Researcher: The target is an anti-sigma factor antagonist from Salinispora arenicola: MGKRGDRFYIEVSERGRVVDVRATGEVDIATVGALRSVLWAAPADSVLRLDLTGVRVLSAAGVRALVAAHLRLRAGGGELVLVRPGPTVARVLRATGLHRVVRVVTDAPDPIADRALIAA

The starting binder is this nanobody: QVQLQESGGGLVQPGGSLRLSCAASGLTSSRYVMGWFRQAPGKEREFVAMIRSSGGSTDYADSVKGRFTISRDNGKNTVYLQMDSLKPEDTAVYYCAAFVLRSGGRLSPSGYYSWGQGTQVTVSS

Here is the predicted structure of the unmutated complex.
């Protein structure tokens, strides 16, 4: 039944100027609008930590969205941090050189827990 | 419960111009983007343009850069899409969309956006 939306999910947690986003699924031309929207909704002075553990595909459109977000956040005094890319995504980051300009971490705690279900 | 109302669609000759408007209500956060998507018959809905709530940062699909301009009214939650140099390929239903950044559980794309009902743009000689 999958509409394109079911191929890509986000989960967001904010504390102060830190915005944690967990992305799950495939980032391609049909789904990248959602990723762009999340990245651009955060204030430019945010530390935006994008957890890539669940991302199976990162297309060229996705890489361009990450570059644009990096530049916007840096200009505003914030930062984009990429967290736990899997092997396929890590290869894309290396091939594009993005890992050299955007901070990549592999052992950060998972601040977005299922306990968000209790907030209802 | 964001509600969006589009207006401004219509029939126009190639090379012509249209201006779409989208008025939003229920936006209580300063952390949102509004924008436009379009869907032609038989095609997937695609991103056109978006604008951030403050600071005015904009982003555009490659197919419309240089021809379309998104803007907002500072005193109201109203977003405009000025469409110039229109081509038959721009024929579609245009949807206003809003995304509000908020903490919460898992969201799919159908839950990220509030959508308007759409307005038809037809570019035909």
């Amino acid at each position: 039944m999958g509409k394109r939306g079911d191929r890509f999910y986000i989960e967001v947690s904010e504390r102060g100027r830190v915005v944690d986003v967990r992305a799950t699924g495939e980032v391609d031309i049909a789904t990248v609008g959602a990723l762009r929207s999340v990245l651009w909704a955060a204030p430019a002075d945010s530390v935006l930590r994008l957890d890539l553990t669940g991302v199976r595909v990162l297309s060229a459109a996705g890489v361009r969205a990450l570059v644009a977000a990096h530049l916007r956040l840096r200009a505003g005094g914030g930062e984009l941090v990429l967290v736990r890319p899997g092997p396929t995504v890590a290869r894309v980051l290396r091939a594009t050189g993005l890992h050299r300009v955007v901070r990549v971490v592999t052992d950060a705690p998972d601040p977005i827990a299922d306990r968000a279900l209790i907030a209802a | 419960q964001v509600q969006l109302q589009e207006s401004g669609g219509g029939l126009v000759q190639p090379g012509g111009s249209l201006r779409l408007s989208c008025a939003a209500s229920g936006l209580t956060s300063s952390r949102y983007v509004m924008g436009w998507f379009r869907q032609a018959p038989g095609k997937e809905r695609e991103f056109v343009a978006m604008i951030r709530s403050s600071g005015g940062s904009t982003d555009y699909a490659d197919s419309v850069k240089g021809r379309f301009t998104i803007s907002r009214d500072n005193g109201k939650n109203t977003v405009y899409l000025q469409m110039d140099s229109l081509k038959p390929e721009d024929t579609a239903v245009y949807y206003c969309a809003a995304f509000v950044l908020r903490s919460g559980g898992r969201l799919s794309p159908s839950g990220y956006y509030s959508w308007g009902q759409g307005t038809q743009v037809t570019v035909s000689s």

Where does it sit?

Modeller: Its CDR3 runs along the target's strand from F8 to E14, while all three CDRs meet a helical face carrying A34, R36, S37, W40 and A41. Numbering is sequential along each chain, with no antibody scheme. Every structure and binding outcome here is computed, not measured.

Researcher: With that design as the baseline, what do Y112->I and Y113->I in CDR3 do?

Modeller: The candidate is predicted to bind far worse. Y112 lies against the target's F8, Y9, I10 and A34, and Y113 hydrogen-bonds to its S37 and the backbone of G33 and A34. Isoleucine cannot make those bonds, but no reliable complex emerges to show which swap matters.

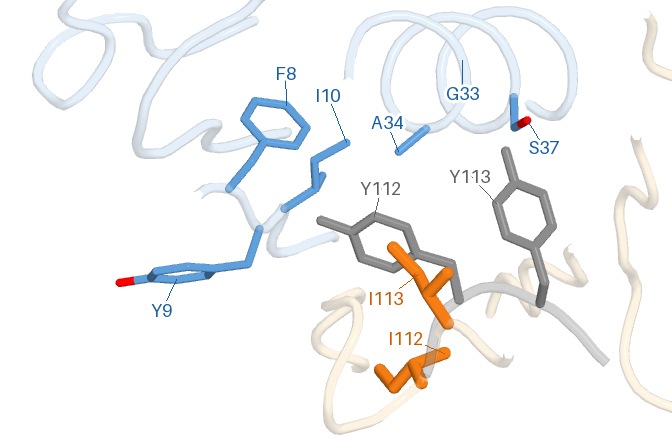
Y112->I and Y113->I near target Y9, I10, A34 and S37, with old side chains gray, new ones orange and target residues blue. Here and below, any dashes link polar atoms that lie close in one sampled model; the description keeps to bonds found in a majority of the models.

Researcher: What about V33->S in CDR1, with R52->I and D59->V in CDR2?

Modeller: Predicted binding is far worse, and the placement becomes uncertain. In the baseline, V33 nestles against the target's S37, W40 and A41, R52 bonds to the backbone from W40 to A42, and D59 forms a salt bridge with target R36. Losing nonpolar contact, hydrogen bonds or the charge pair could each contribute.

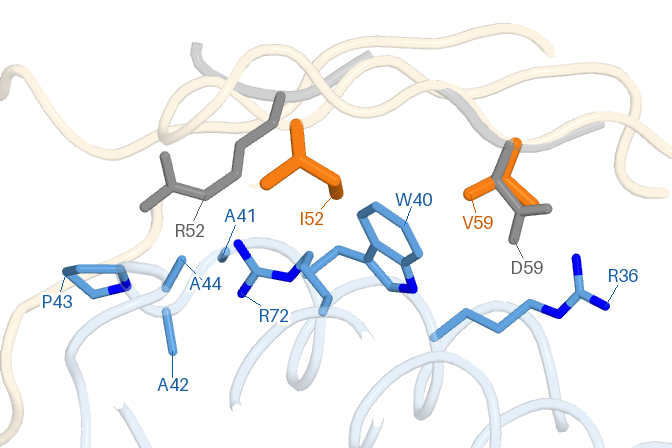
R52->I and D59->V, overlaid on the baseline pose, near target R36, W40 and R72.

Researcher: And R102->Y with P109->L, both in CDR3?

Modeller: This pair is also predicted to bind far worse. R102 only grazes target V12, and P109 rests on target G5. Those light contacts don't explain the loss of a dependable pose, though proline may help hold the loop's shape.

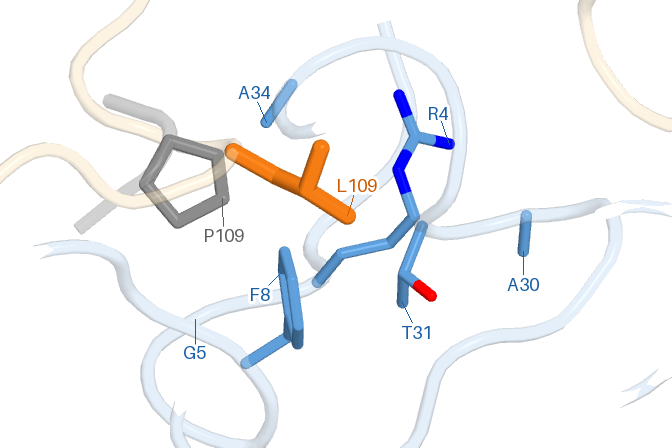
P109->L near target R4, G5, F8 and T31.

Researcher: How does CDR3 take S108->F with Y113->I?

Modeller: The prediction is worse binding. F108 leans on target Y9, as the serine does. I113 still touches target S37 but loses the tyrosine's hydrogen bonds to G33, A34 and S37. That loss is the likelier cause, although the swaps aren't separated.

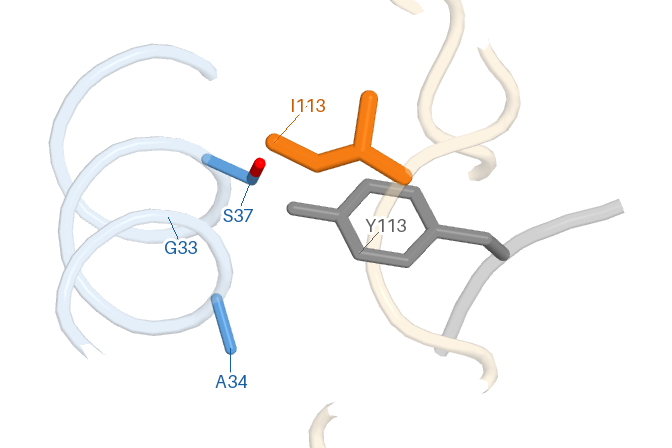
Y113->I beside target G33, A34 and S37.

Researcher: Suppose the CDR3 swaps are R102->H and Y112->W.

Modeller: That candidate is expected to bind worse. Histidine replaces an arginine that hardly reaches target V12, and tryptophan enlarges the ring lying between the target's strand and A34. Crowding is possible, but the modelled arrangement is too uncertain to tell.

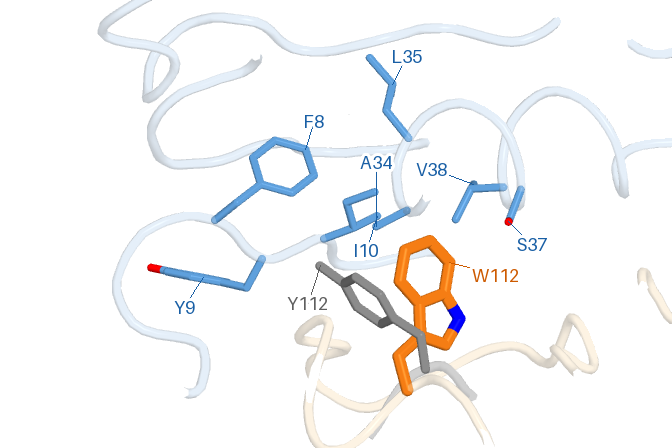
Y112->W near target F8, Y9, I10 and A34.

Researcher: What happens with R102->K and R106->L in the same loop?

Modeller: Binding is predicted to be far worse, with no trustworthy pose. Lysine keeps the charge at 102. R106 lies along the target's Y9 and E11, and leucine is shorter and uncharged, which may suit that partly acidic surface less well.

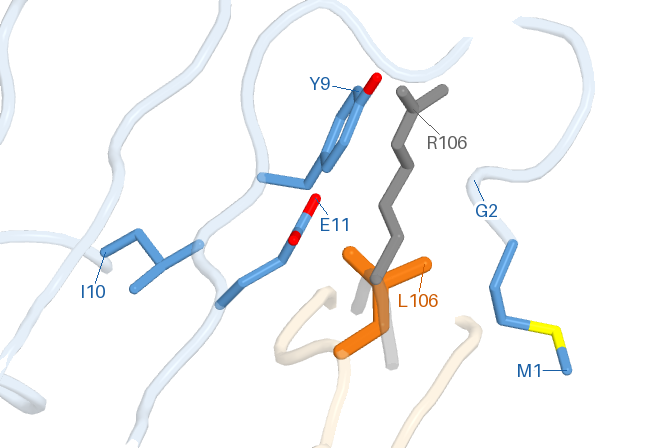
R106->L near target Y9, I10 and E11.

Researcher: How about F99->Y, S103->N and Y112->K, all in CDR3?

Modeller: Together they are predicted to bind better, and this candidate becomes the baseline. Y99 keeps the phenylalanine's contacts with target S37, V38 and A41 but leaves I10. N103 retains the bond to the backbone of target E14 and adds contact with S13 and E14. K112 has no lasting target contact, so a ring at 112 is dispensable in this combination. Elsewhere, the binder's D59, L107 and P109 settle against the target's R36, A34 and T31, respectively. The loop may be seated better, but no single swap can take the credit.

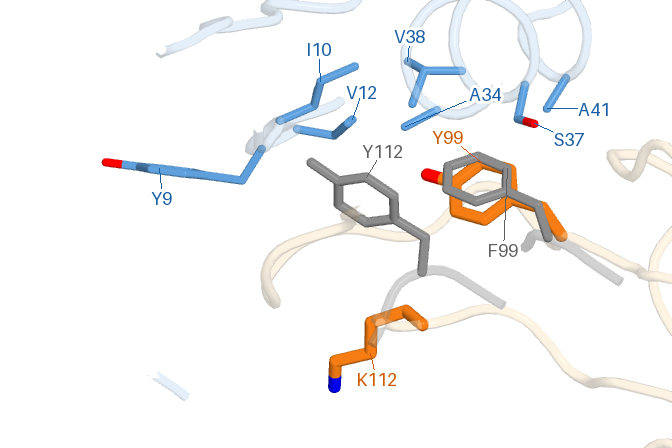
F99->Y and Y112->K near target Y9, I10, S37, V38 and A41.

Researcher: From there, what do R106->F and S108->M do in CDR3?

Modeller: They give far worse predicted binding, and no clear docking. In the baseline, R106 rests on target Y9, while S108 brushes D6, F8, Y9 and A34. Both replacements are nonpolar, and methionine may be too large for the serine's place.

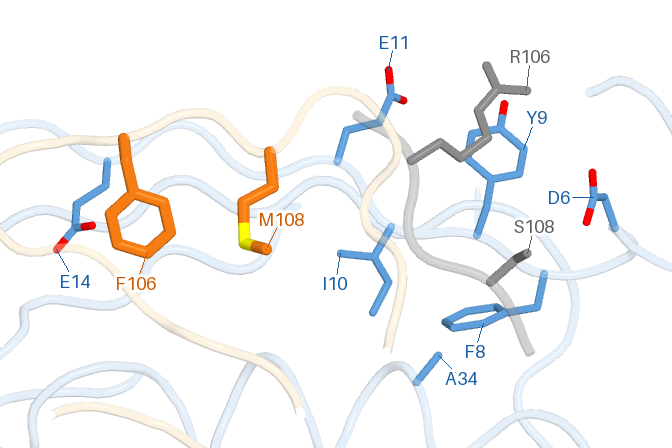
R106->F and S108->M, overlaid on the baseline pose, near target D6, Y9 and E11.

Researcher: And V33->M, R52->F and N103->Q, one in each CDR?

Modeller: The candidate is predicted to bind far worse, without a settled pose. Methionine adds length where V33 already meets the target helix. Phenylalanine cannot make R52's bonds to the target backbone, and glutamine extends the amide that sits by target E14. Added bulk is a plausible but unproven cause.

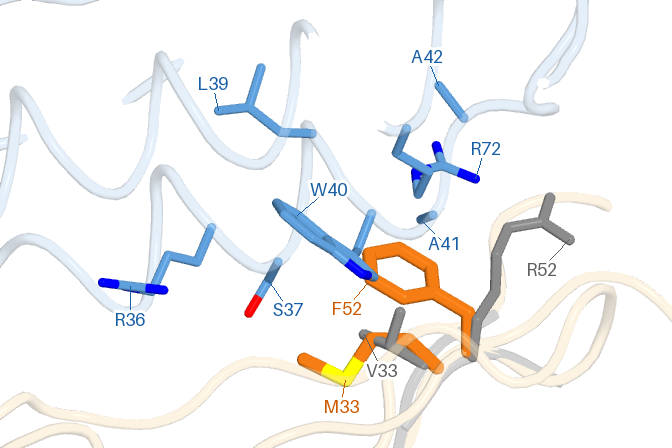
R52->F and V33->M, overlaid on the baseline pose, near target S37, W40, A41 and R72.

Researcher: What comes of D59->G in CDR2 with Y99->M in CDR3?

Modeller: Far worse binding is predicted. Glycine removes D59's salt bridge to target R36 and its contact with W40. Methionine replaces the flat ring covering target S37, V38 and A41 with a flexible chain. Either could loosen the hold on the helix, though the resulting complex is unreliable.

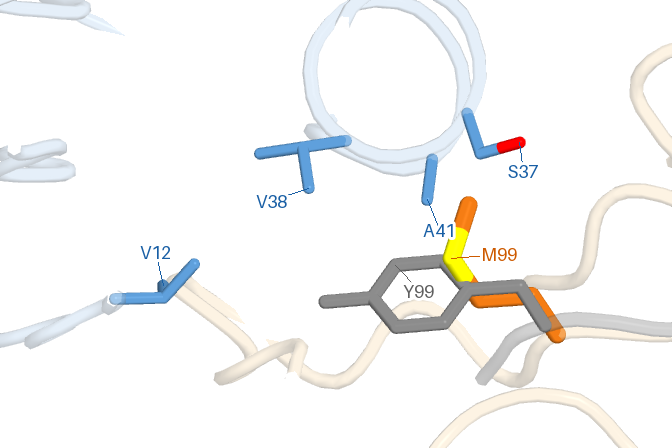
Y99->M, overlaid on the baseline pose, near target V12, S37, V38 and A41.

Researcher: How do G104->E and Y113->F fare in CDR3?

Modeller: They are expected to bind far worse, with the pose in doubt. G104 pairs backbone to backbone with target V12, and a side chain might disturb that geometry. Phenylalanine keeps Y113's ring but lacks the hydroxyl for bonding near target G33, A34 and S37.

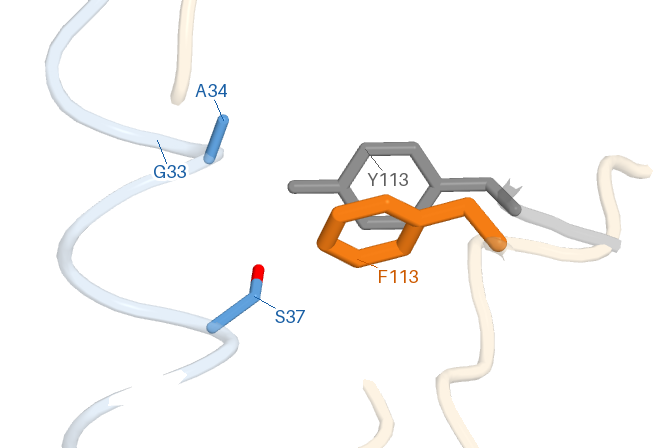
Y113->F, overlaid on the baseline pose, beside target G33, A34 and S37.

Researcher: What about V33->I in CDR1 and S110->W in CDR3?

Modeller: Predicted binding is far worse, and no convincing complex forms. Isoleucine adds a carbon where valine meets target S37, W40 and A41. S110 has no steady partner on the target, so its contacts offer no explanation, though tryptophan could distort the loop.

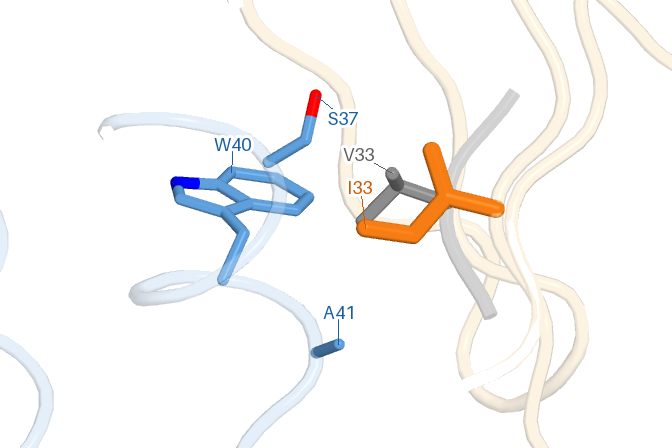
V33->I beside target S37, W40 and A41.

Researcher: And D59->F in CDR2, with L101->F and L107->I in CDR3?

Modeller: This set is predicted to bind far worse, with no firm placement. F59 cannot form the salt bridge with target R36. L101 touches target V12, A41 and A42, while L107 touches A34 and pairs with the backbone of I10. Both stay hydrophobic but change shape, and their effects can't be separated from the lost charge.

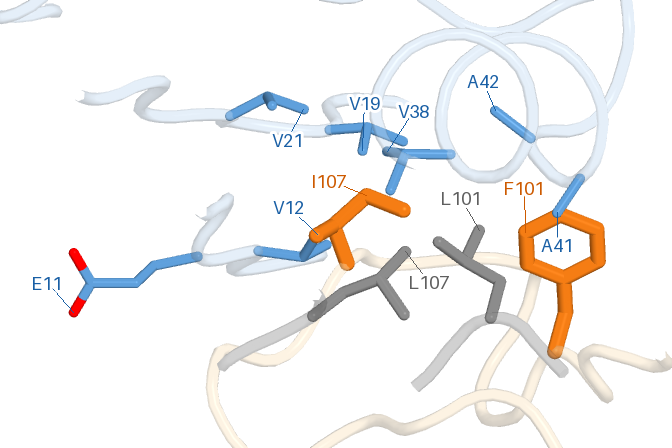
L107->I and L101->F, overlaid on the baseline pose, near target V12, V38 and A41.

Researcher: What do R52->S in CDR2 and R106->Y in CDR3 do?

Modeller: The pair is predicted to bind better and becomes the baseline. S52 gives up the arginine's bonds to the target backbone and only skims W40 and R72, but it removes a positive charge near target R72, plausibly easing repulsion. Y106 keeps the contact with target Y9 and adds R4. Binder G105 gains a backbone bond with target V12, and L107 reaches target V38, while N103's contact with S13 fades. Neither arginine is essential, then, although the earlier candidates with nonpolar replacements at either position fare poorly.

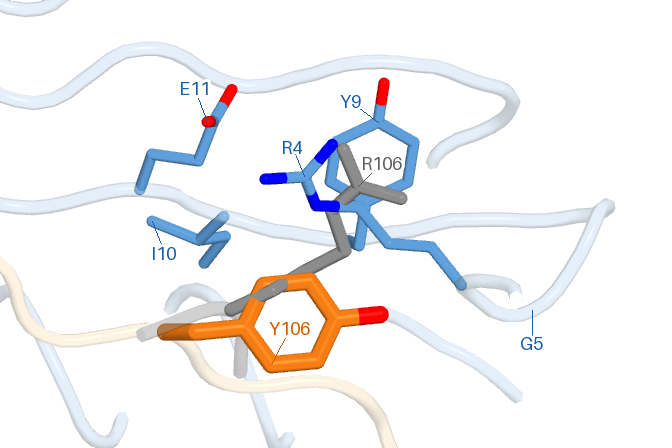
R106->Y near target R4, Y9 and E11.

Researcher: What about T58->D in CDR2 with L101->F in CDR3?

Modeller: Far better binding is predicted, so both carry forward into the baseline. D58, like threonine, scarcely meets target W40. F101 keeps target V12 and trades A41 and A42 for E14. The binder's R31 and S52 gain bonds to the target backbone at A41 and W40, respectively, and G55's backbone bonds to target R72. Binder S57 lets go of R72, and Y106 leaves target Y9.

The ring may fit the strand better, and aspartate may suit the nearby target arginines, but neither swap is isolated. Since F101 works here, the earlier loss with it more likely involves D59->F or L107->I.

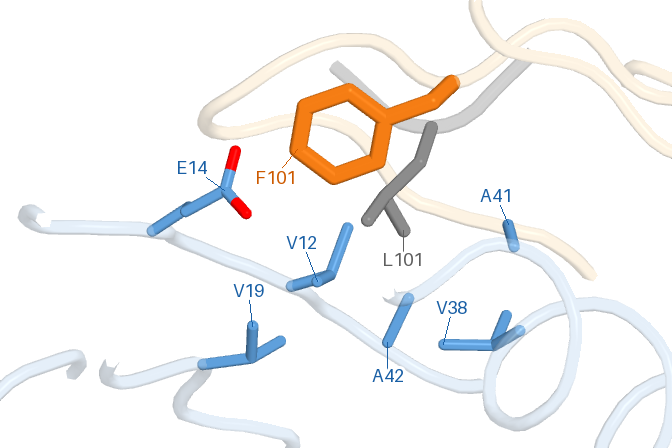
L101->F near target V12, E14, A41 and A42.

Researcher: And R31->N in CDR1, with L107->W and S108->T in CDR3?

Modeller: That candidate is predicted to bind far worse and has no credible pose, so the baseline stands. Asparagine cannot keep R31's salt bridge with target E14. Tryptophan may crowd L107's place against target A34 and V38, and threonine adds a branch where S108 bonds to target D6.

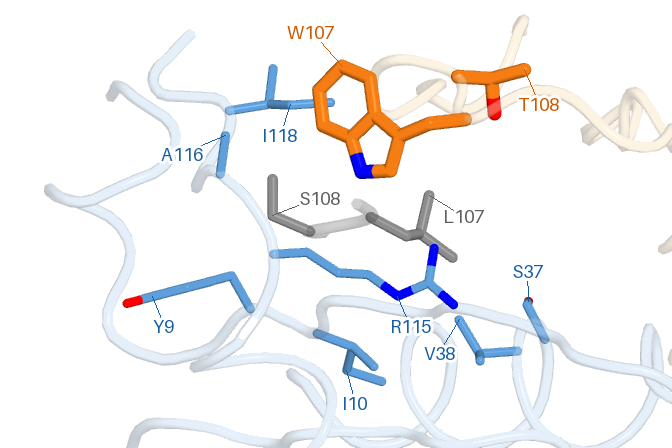
L107->W and S108->T, overlaid on the baseline pose, near target Y9, I10 and V38.

Researcher: Which design comes out best overall?

Modeller: The one carrying R52->S, T58->D, F99->Y, L101->F, S103->N, R106->Y and Y112->K. It is predicted to bind far better than the start, with a confidently modelled interface: QVQLQESGGGLVQPGGSLRLSCAASGLTSSRYVMGWFRQAPGKEREFVAMISSSGGSDDYADSVKGRFTISRDNGKNTVYLQMDSLKPEDTAVYYCAAYVFRNGGYLSPSGKYSWGQGTQVTVSS

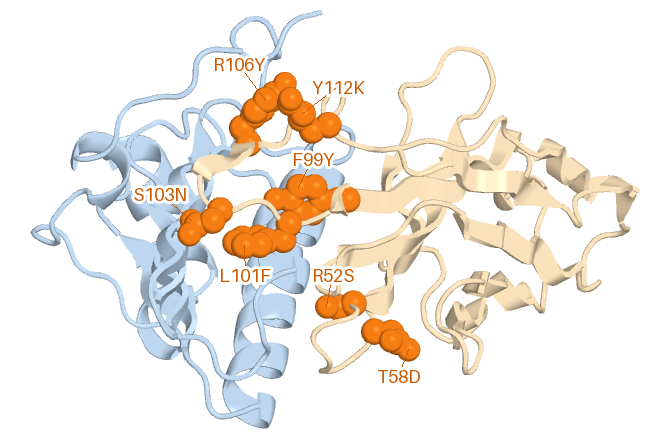
The final complex, with the target pale blue, the binder pale orange and side chains that differ from the start as orange spheres.

Researcher: So what does this target want from a binder?

Modeller: The predictions favor a CDR3 that pairs with the target's strand, through the backbones of G104 and G105 at V12 and of L107 at I10, with F101 and N103 beside E14. On the target helix, they favor compact hydrophobic side chains at binder 33 and 107, M50 against W40, a ring at 99, and Y113 with its hydroxyl. Binder R31 and D59 supply opposite charges to target E14 and R36, and framework E44 and D62 do so for target R7 and R64. Small polar residues suit 52 and 108, and tyrosine suits 106.

The predictions disfavor removing D59's charge or Y113's hydroxyl, adding bulk at 33, 104, 107 or 108, and perhaps placing positive charge near target R72. Because every swap comes with others, these preferences remain inferences from combinations.